Designing a nanobody against a BolA family protein

The target is a BolA family transcriptional regulator from Candidatus Woesearchaeota.

Target sequence: MMELFEKIKTKIESTLCDSFVEVRNERSQHVGHSAGGAHVGIKVIYEGFKDKTIVEQHQMIYRILKDEMKTEIHSLQIETKVN

Starting nanobody, numbered sequentially along the chain: EVQLVESGGGLVQAGGSLRLSCAASGRTFSNYYMGWFRQAPGKERTFVARILFDDEFTYYADSVKGRFTISRDNAKNTVYLQMNSLKPEDTAIYYCAAGEITSSPDDIEYWGQGTQVTVSS

Folding the sequences together gives this model.
């Protein structure tokens, strides 16, 4: 919730102008083997997703978070909406 | 029908190397998480490494960082795990795993049958 979550929210919102971003922890209570990775869920509402497939919308988000996906985010669950 | 078939397991001495392959069939996997998990005797299945689109989107468990490298060849629909500097604690059945990038990454959609890796001291 943490500096990582604020970084994710800020990065997406600054790249996707006028978007709305929620960030949440998705780690279940039975997972805890490594200190090196987060299980993150996000919801992104952005009008610029109009006319894009769901796969394209998710690809846009993964590419914004490329650096975080390599070192900080173990797994990322994405939900996208247009309006 | 989608299938994931692992190969390349075997017996190796500590300090040695193995390269695992996971051949995927039944569809194109370019928009899939691909990854490796392992299960030691008497233990739960644990994460090893995953790759999304290419080597810019890799992630590793701390226990294998610097020793293992995951890669993929989309033209061959195949994912690889290069395992170097192997240790006895790497002994396990290694499973290939896949799921669509639009699905939950914690809900693995497809599993391979596994390949045994045994590292002797």

Nothing here is measured in a laboratory; all structures and binding effects are computed predictions.

Step 1. The first template is the starting nanobody. Its Y33 grazes target Y62, M69 and L76, D55 grazes K70, and T58 grazes M69 and K70. Are Y33W, D55W and T58Q together predicted to enhance binding, harm it or do neither? They harm it greatly. No reliable pose emerges, perhaps because two tryptophans are too bulky for these margins.

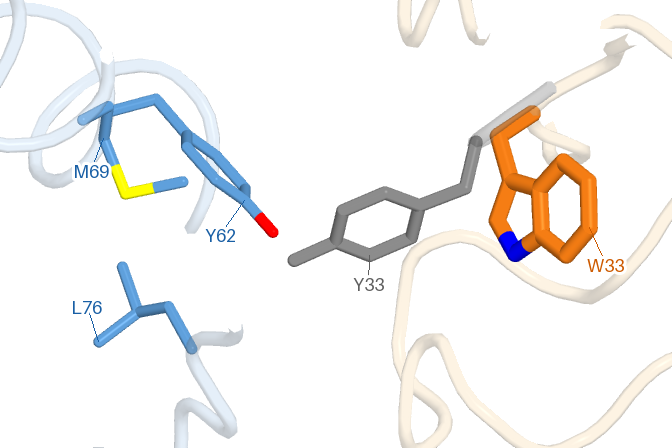
Y33W near target Y62, M69 and L76, with the old side chain gray, the new one orange and target residues blue. Here and below, any dashes link polar atoms that lie close in one sampled model; the text follows the consensus of the predictions, so the two can differ.

Step 2. Binder E56 forms a salt bridge with target K66, while S104 brushes Q77 and D106 brushes H39 and S75. Is the E56D, S104G, D106Y variant a stronger or weaker predicted binder? Weaker. D56 keeps the bridge, and Y106 meets target V31, H74 and S75, but G104 has no steady contact. A floppier CDR3 or the loss of the small acid at 106 may outweigh the added packing.

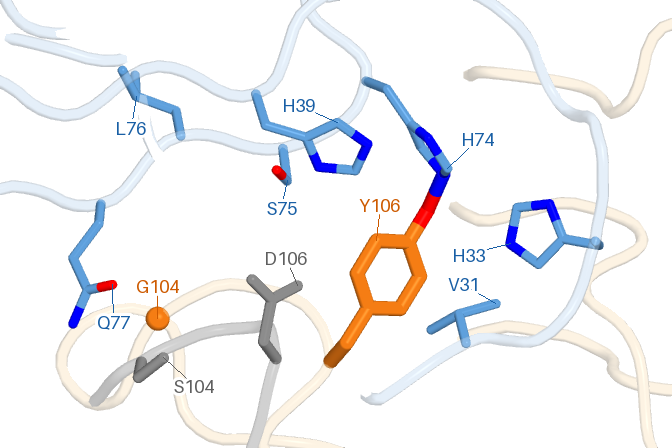
D106Y and S104G near target V31, H39, H74, S75 and Q77.

Step 3. Binder P105 rests on target S75, L76 and Q77, where Y33 and S104 make only light contacts. Keep or cut Y33F, S104Y and P105Y? Cut; predicted binding worsens. Y105 packs widely and hydrogen-bonds to the target L76 backbone, but the pose shifts. Binder F47 leaves target H74, and binder R50 loses its bond to M69. The new CDR3 rings may lever the nanobody off these older contacts.

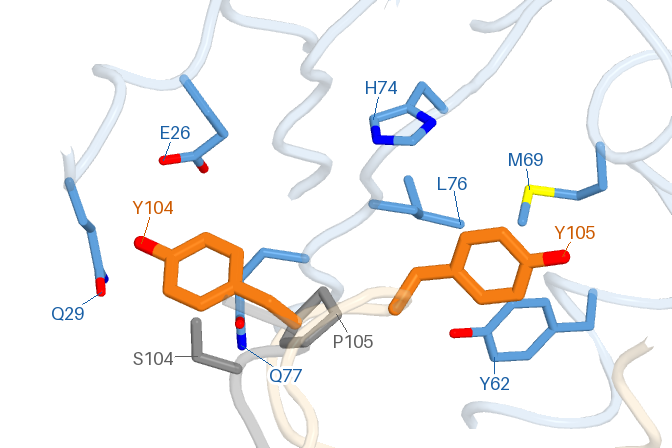
P105Y and S104Y near target Y62, M69, H74, L76 and Q77.

Step 4. Binder Y33, S104 and D106 all touch the target lightly, the last two along its strands. How do Y33D, S104K and D106W affect predicted affinity? They are strongly detrimental. The variant finds no convincing pose. An acid beside greasy target M69 and L76 could be costly, as could crowding at the strands.

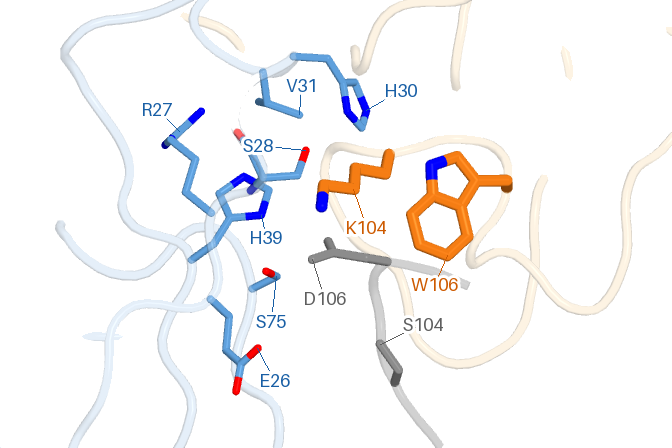
D106W and S104K, laid onto the template's pose, near target E26, V31, H39 and S75.

Step 5. Binder F57 lies against target Y62, R63, K66 and M69, T102 against I54, V55 and H58, and P105 against the strand around L76. Should F57N, T102S and P105Y bind more strongly or more weakly? Far more weakly, the prediction says. No dependable pose remains. Asparagine and serine offer less nonpolar surface, which probably loosens two helix contacts at once.

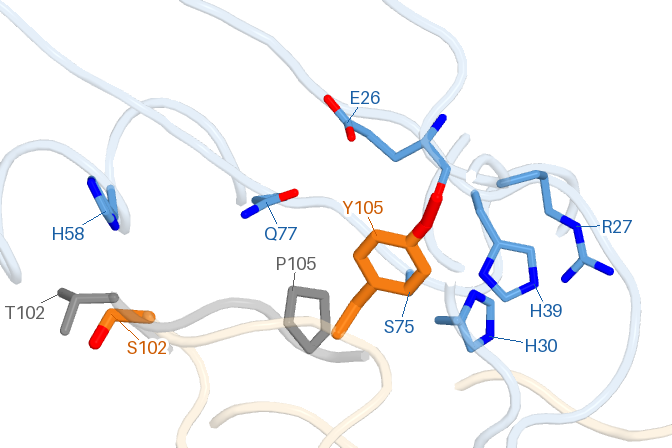
P105Y and T102S near target H39, H58, S75 and Q77.

Step 6. Binder I101 leans on target Y62, while Y33 and T58 skim M69 and its neighbors. What is the call on Y33F, T58H and I101R? Cut; modelled binding falls sharply. The complex has no trustworthy pose. Arginine brings a long, charged chain to a compact nonpolar contact, a plausible but unisolated cause.

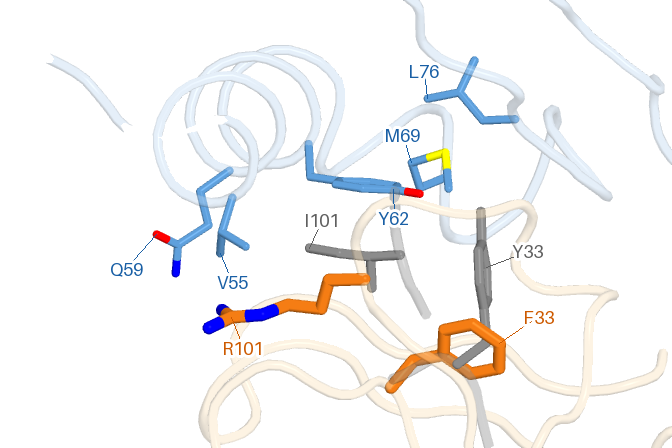
I101R and Y33F near target V55, Q59, Y62, M69 and L76.

Step 7. Binder N31 touches target V55 and hydrogen-bonds to Q59, E56 pairs with K66, and G99 has no steady partner. Are N31D, E56D and G99V enhancing, neutral or detrimental? Enhancing, by prediction, and all three enter the template. D31 keeps both contacts, while D56 touches K66 without the salt bridge. Binder Y33 now packs against target Y62 and M69, and binder F53 reaches R63. V99 still has no steady target contact, so any help from it is probably indirect, perhaps by stiffening CDR3.

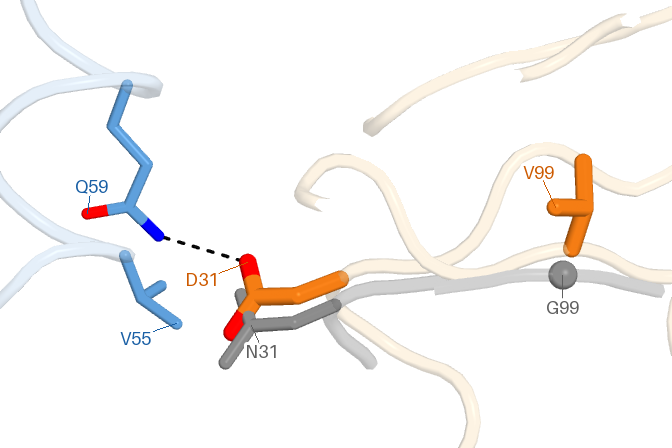
N31D and G99V, with target V55 and Q59.

Step 8. In this template, binder D55 has a backbone hydrogen bond with target K70, F57 covers Y62, R63, K66 and M69, and I101 meets Y62. Stronger or weaker with D55L, F57T and I101E? Much weaker in the model. No credible pose is found. Trading a ring and a greasy chain for polar groups likely strips the cover from target Y62.

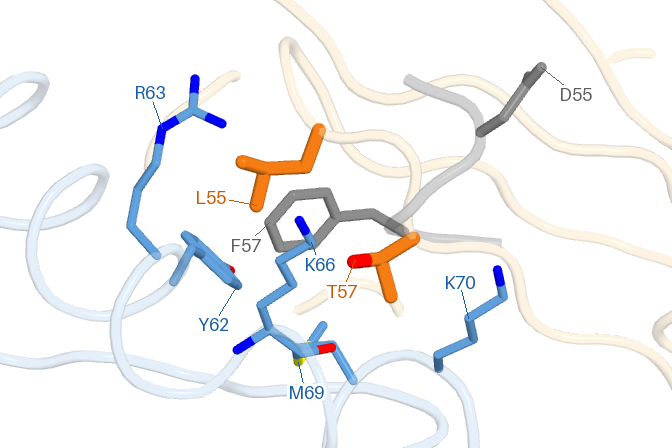
F57T and D55L, laid onto the template's pose, near target Y62, R63, K66, M69 and K70.

Step 9. Binder D31 contacts target V55 and Q59, S103 brushes Q77, and P105 sits on S75, L76 and Q77. Keep, cut or indifferent for D31N, S103G and P105F? Indifferent; predicted binding is about flat, and the template stands. N31 makes the same contacts as aspartate. F105 only skims target H74 and S75, but binder S104 gains a hydrogen bond to S75 and packing on Q77, which may compensate.

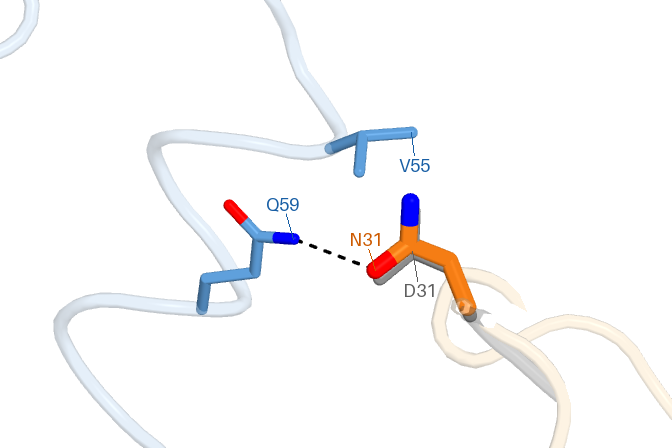
D31N beside target V55 and Q59.

Step 10. Binder D56 touches target K66, S103 brushes Q77, and D106 now hydrogen-bonds to H39 and S75. How would you classify D56W, S103T and D106E? As highly detrimental to predicted affinity. The pose becomes unreliable. Tryptophan removes the negative charge beside target K66, and glutamate may be too long for the bonds aspartate makes.

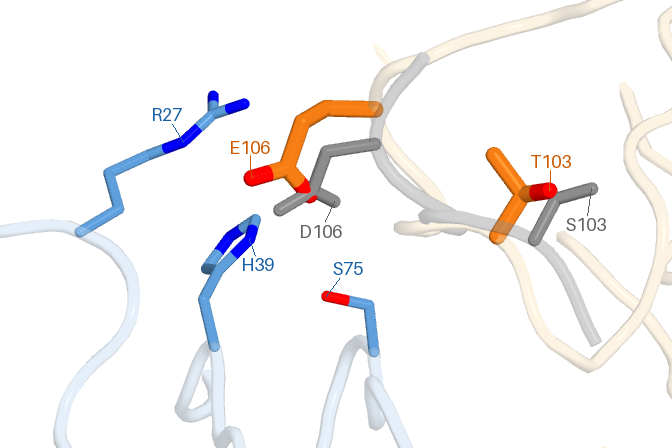
D106E and S103T, laid onto the template's pose, near target R27, H39 and S75.

Step 11. Binder Y33 packs against target Y62 and M69 and hydrogen-bonds to Y62 and the L76 backbone. Binder L52 touches Y62, and P105 lies along S75, L76 and Q77. Is the Y33M, L52I, P105F variant stronger or weaker? Stronger, as computed, and it becomes the template. I52 stays on target Y62, while M33 and F105 make only glancing contacts. Binder Y59 gains target K70 and binder S104 gains Q77, but binder I101 leaves Y62. These contacts do not readily explain the improvement.

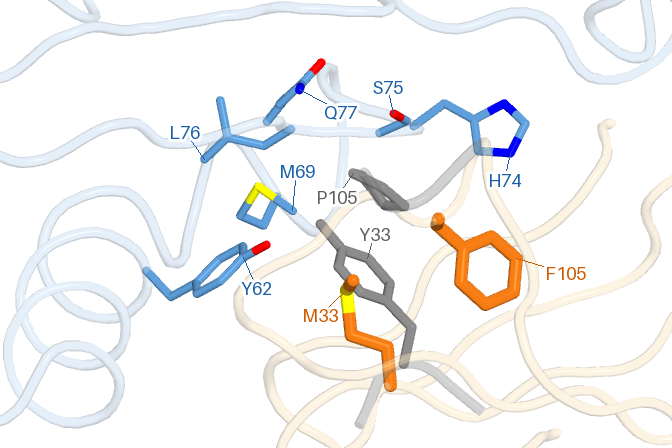
Y33M and P105F near target Y62, M69, H74, S75, L76 and Q77.

Step 12. Binder R50 hydrogen-bonds to the backbone of target M69, I73 and H74, D31 now just grazes V55, and S104 meets Q77. Do D31W, R50K and S104F deserve keeping? No; predicted binding worsens greatly. W31 and F104 both add packing, but K50 merely brushes target H74, the pose shifts, and binder F47 loses A35 and H74. Lysine probably cannot reproduce the spread of hydrogen bonds that arginine's forked tip supplies.

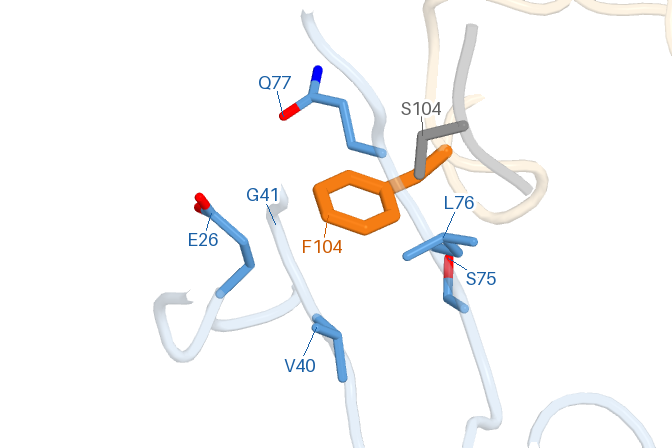
S104F near target E26, V40, S75, L76 and Q77.

Step 13. Binder F53 covers target Q59 and Y62, F57 covers Y62, R63 and K66, and T102 sits on I54, V55 and H58. What effect on affinity is expected from F53G, F57S and T102S? A severely detrimental one. All three smaller residues hardly reach the target. A new salt bridge from binder D54 to target R63 apparently cannot replace so much packing.

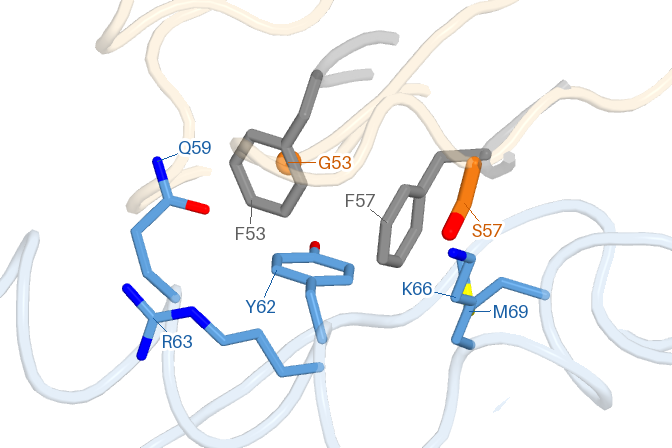
F57S and F53G near target Q59, Y62, R63, K66 and M69.

Step 14. Binder F53 rests on target Q59 and Y62, T58 skims M69 and K70, and D106 bonds to H39 and S75. Stronger or weaker with F53L, T58K and D106Q? Far weaker by prediction. No pose can be trusted. Losing the ring, placing a positive charge near target K70 and removing the acid at 106 could each contribute.

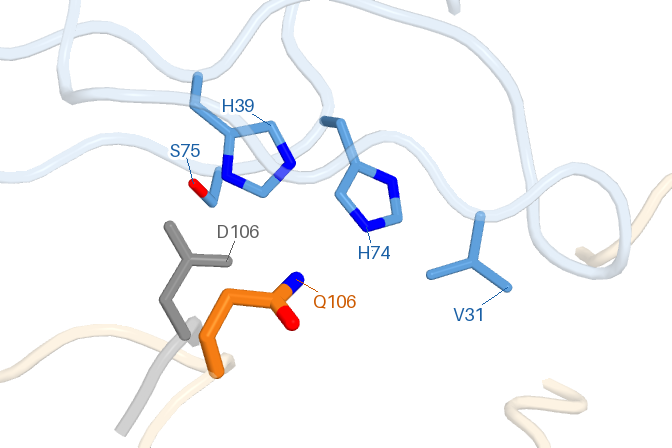
D106Q near target V31, H39, H74 and S75.

Step 15. Binder R50 holds the target backbone at M69, I73 and H74, F57 lies on the helix around Y62, and I101 now meets V55 and Q59. Keep or cut R50Y, F57H and I101A? Cut; computed binding is much worse. The nanobody docks differently, with Y50 at target H58 and Y62, H57 at S75, and A101 hardly engaged. This suggests that the replaced side chains help set its orientation.

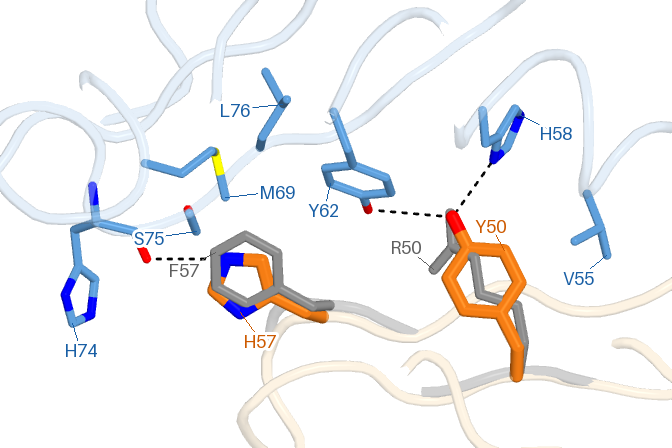
F57H and R50Y, with the template laid onto the variant's pose, near target H58, Y62, M69, H74 and S75.

Step 16. Binder I101 packs against target V55 and Q59, S104 touches Q77, and F105 skims H74 and S75. Are I101A, S104T and F105M enhancing, neutral or detrimental? Detrimental in the prediction. T104 keeps target Q77, but A101 only grazes H58 and Y62, and M105 has no steady contact. Reduced CDR3 packing is the likely cost.

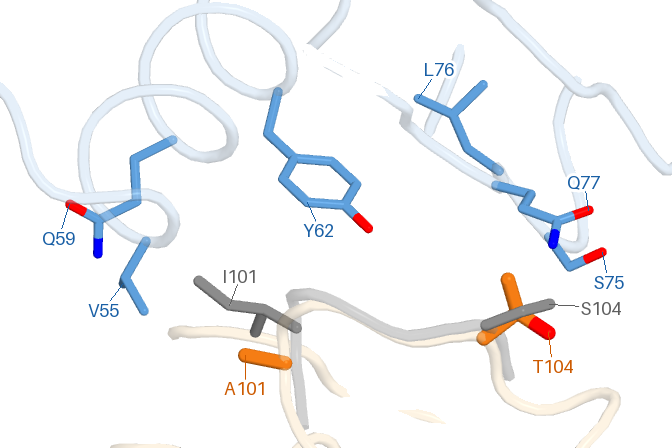
S104T and I101A near target V55, Q59, Y62 and Q77.

Step 17. Binder D56 now forms a salt bridge with target K66, T58 skims M69 and K70, and S103 brushes Y62, L76 and Q77. Is the D56E, T58V, S103A variant stronger or weaker? Neither; it is predicted to be about on par, so the template stays. E56 preserves the bridge, and V58 and A103 remain peripheral, though binder D55 loses its bond to target K70. Similar size and charge probably explain the tolerance.

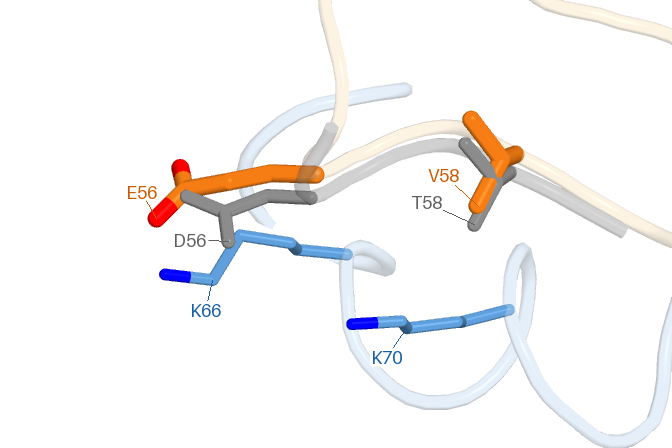
D56E and T58V beside target K66 and K70.

The best design is the template from step 11, carrying N31D, Y33M, L52I, E56D, G99V and P105F. It is predicted to bind far better than the start, with moderate confidence in the modelled interface.

Final sequence: EVQLVESGGGLVQAGGSLRLSCAASGRTFSDYMMGWFRQAPGKERTFVARIIFDDDFTYYADSVKGRFTISRDNAKNTVYLQMNSLKPEDTAIYYCAAVEITSSFDDIEYWGQGTQVTVSS

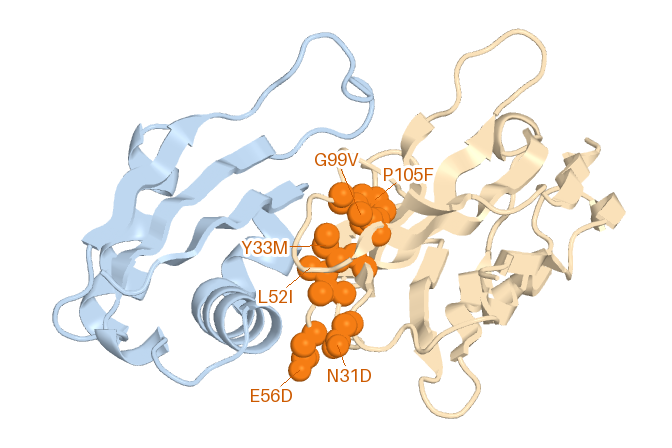
The final complex, with the target pale blue, the binder pale orange and side chains that differ from the start as orange spheres.

Swaps always come in threes here, so preferences at single positions are inferences. The predictions favor nonpolar cover for the target helix around Y62: aromatic F53 and F57 on the binder, with isoleucine or leucine at 52. Binder I101 and T102 extend that cover toward target I54, V55, H58 and Q59. Every variant that shrinks or replaces F53, F57, I101 or T102 fares worse.

The favored polar contacts are arginine at binder 50 for the target backbone at M69, I73 and H74, either acid at 56 for target K66, and aspartate at 106 for target H39 and S75. Binder D55 and a small S104 meet target K70 and Q77, while F47 and Y59, never swapped, flank target H74. Binder 33 can be methionine, and 105 can be proline or phenylalanine. The predictions argue against trimming the helix contacts, putting a charge at binder 101, or loading binder 55, 104 and 106 with bulky rings, even when those rings add contacts.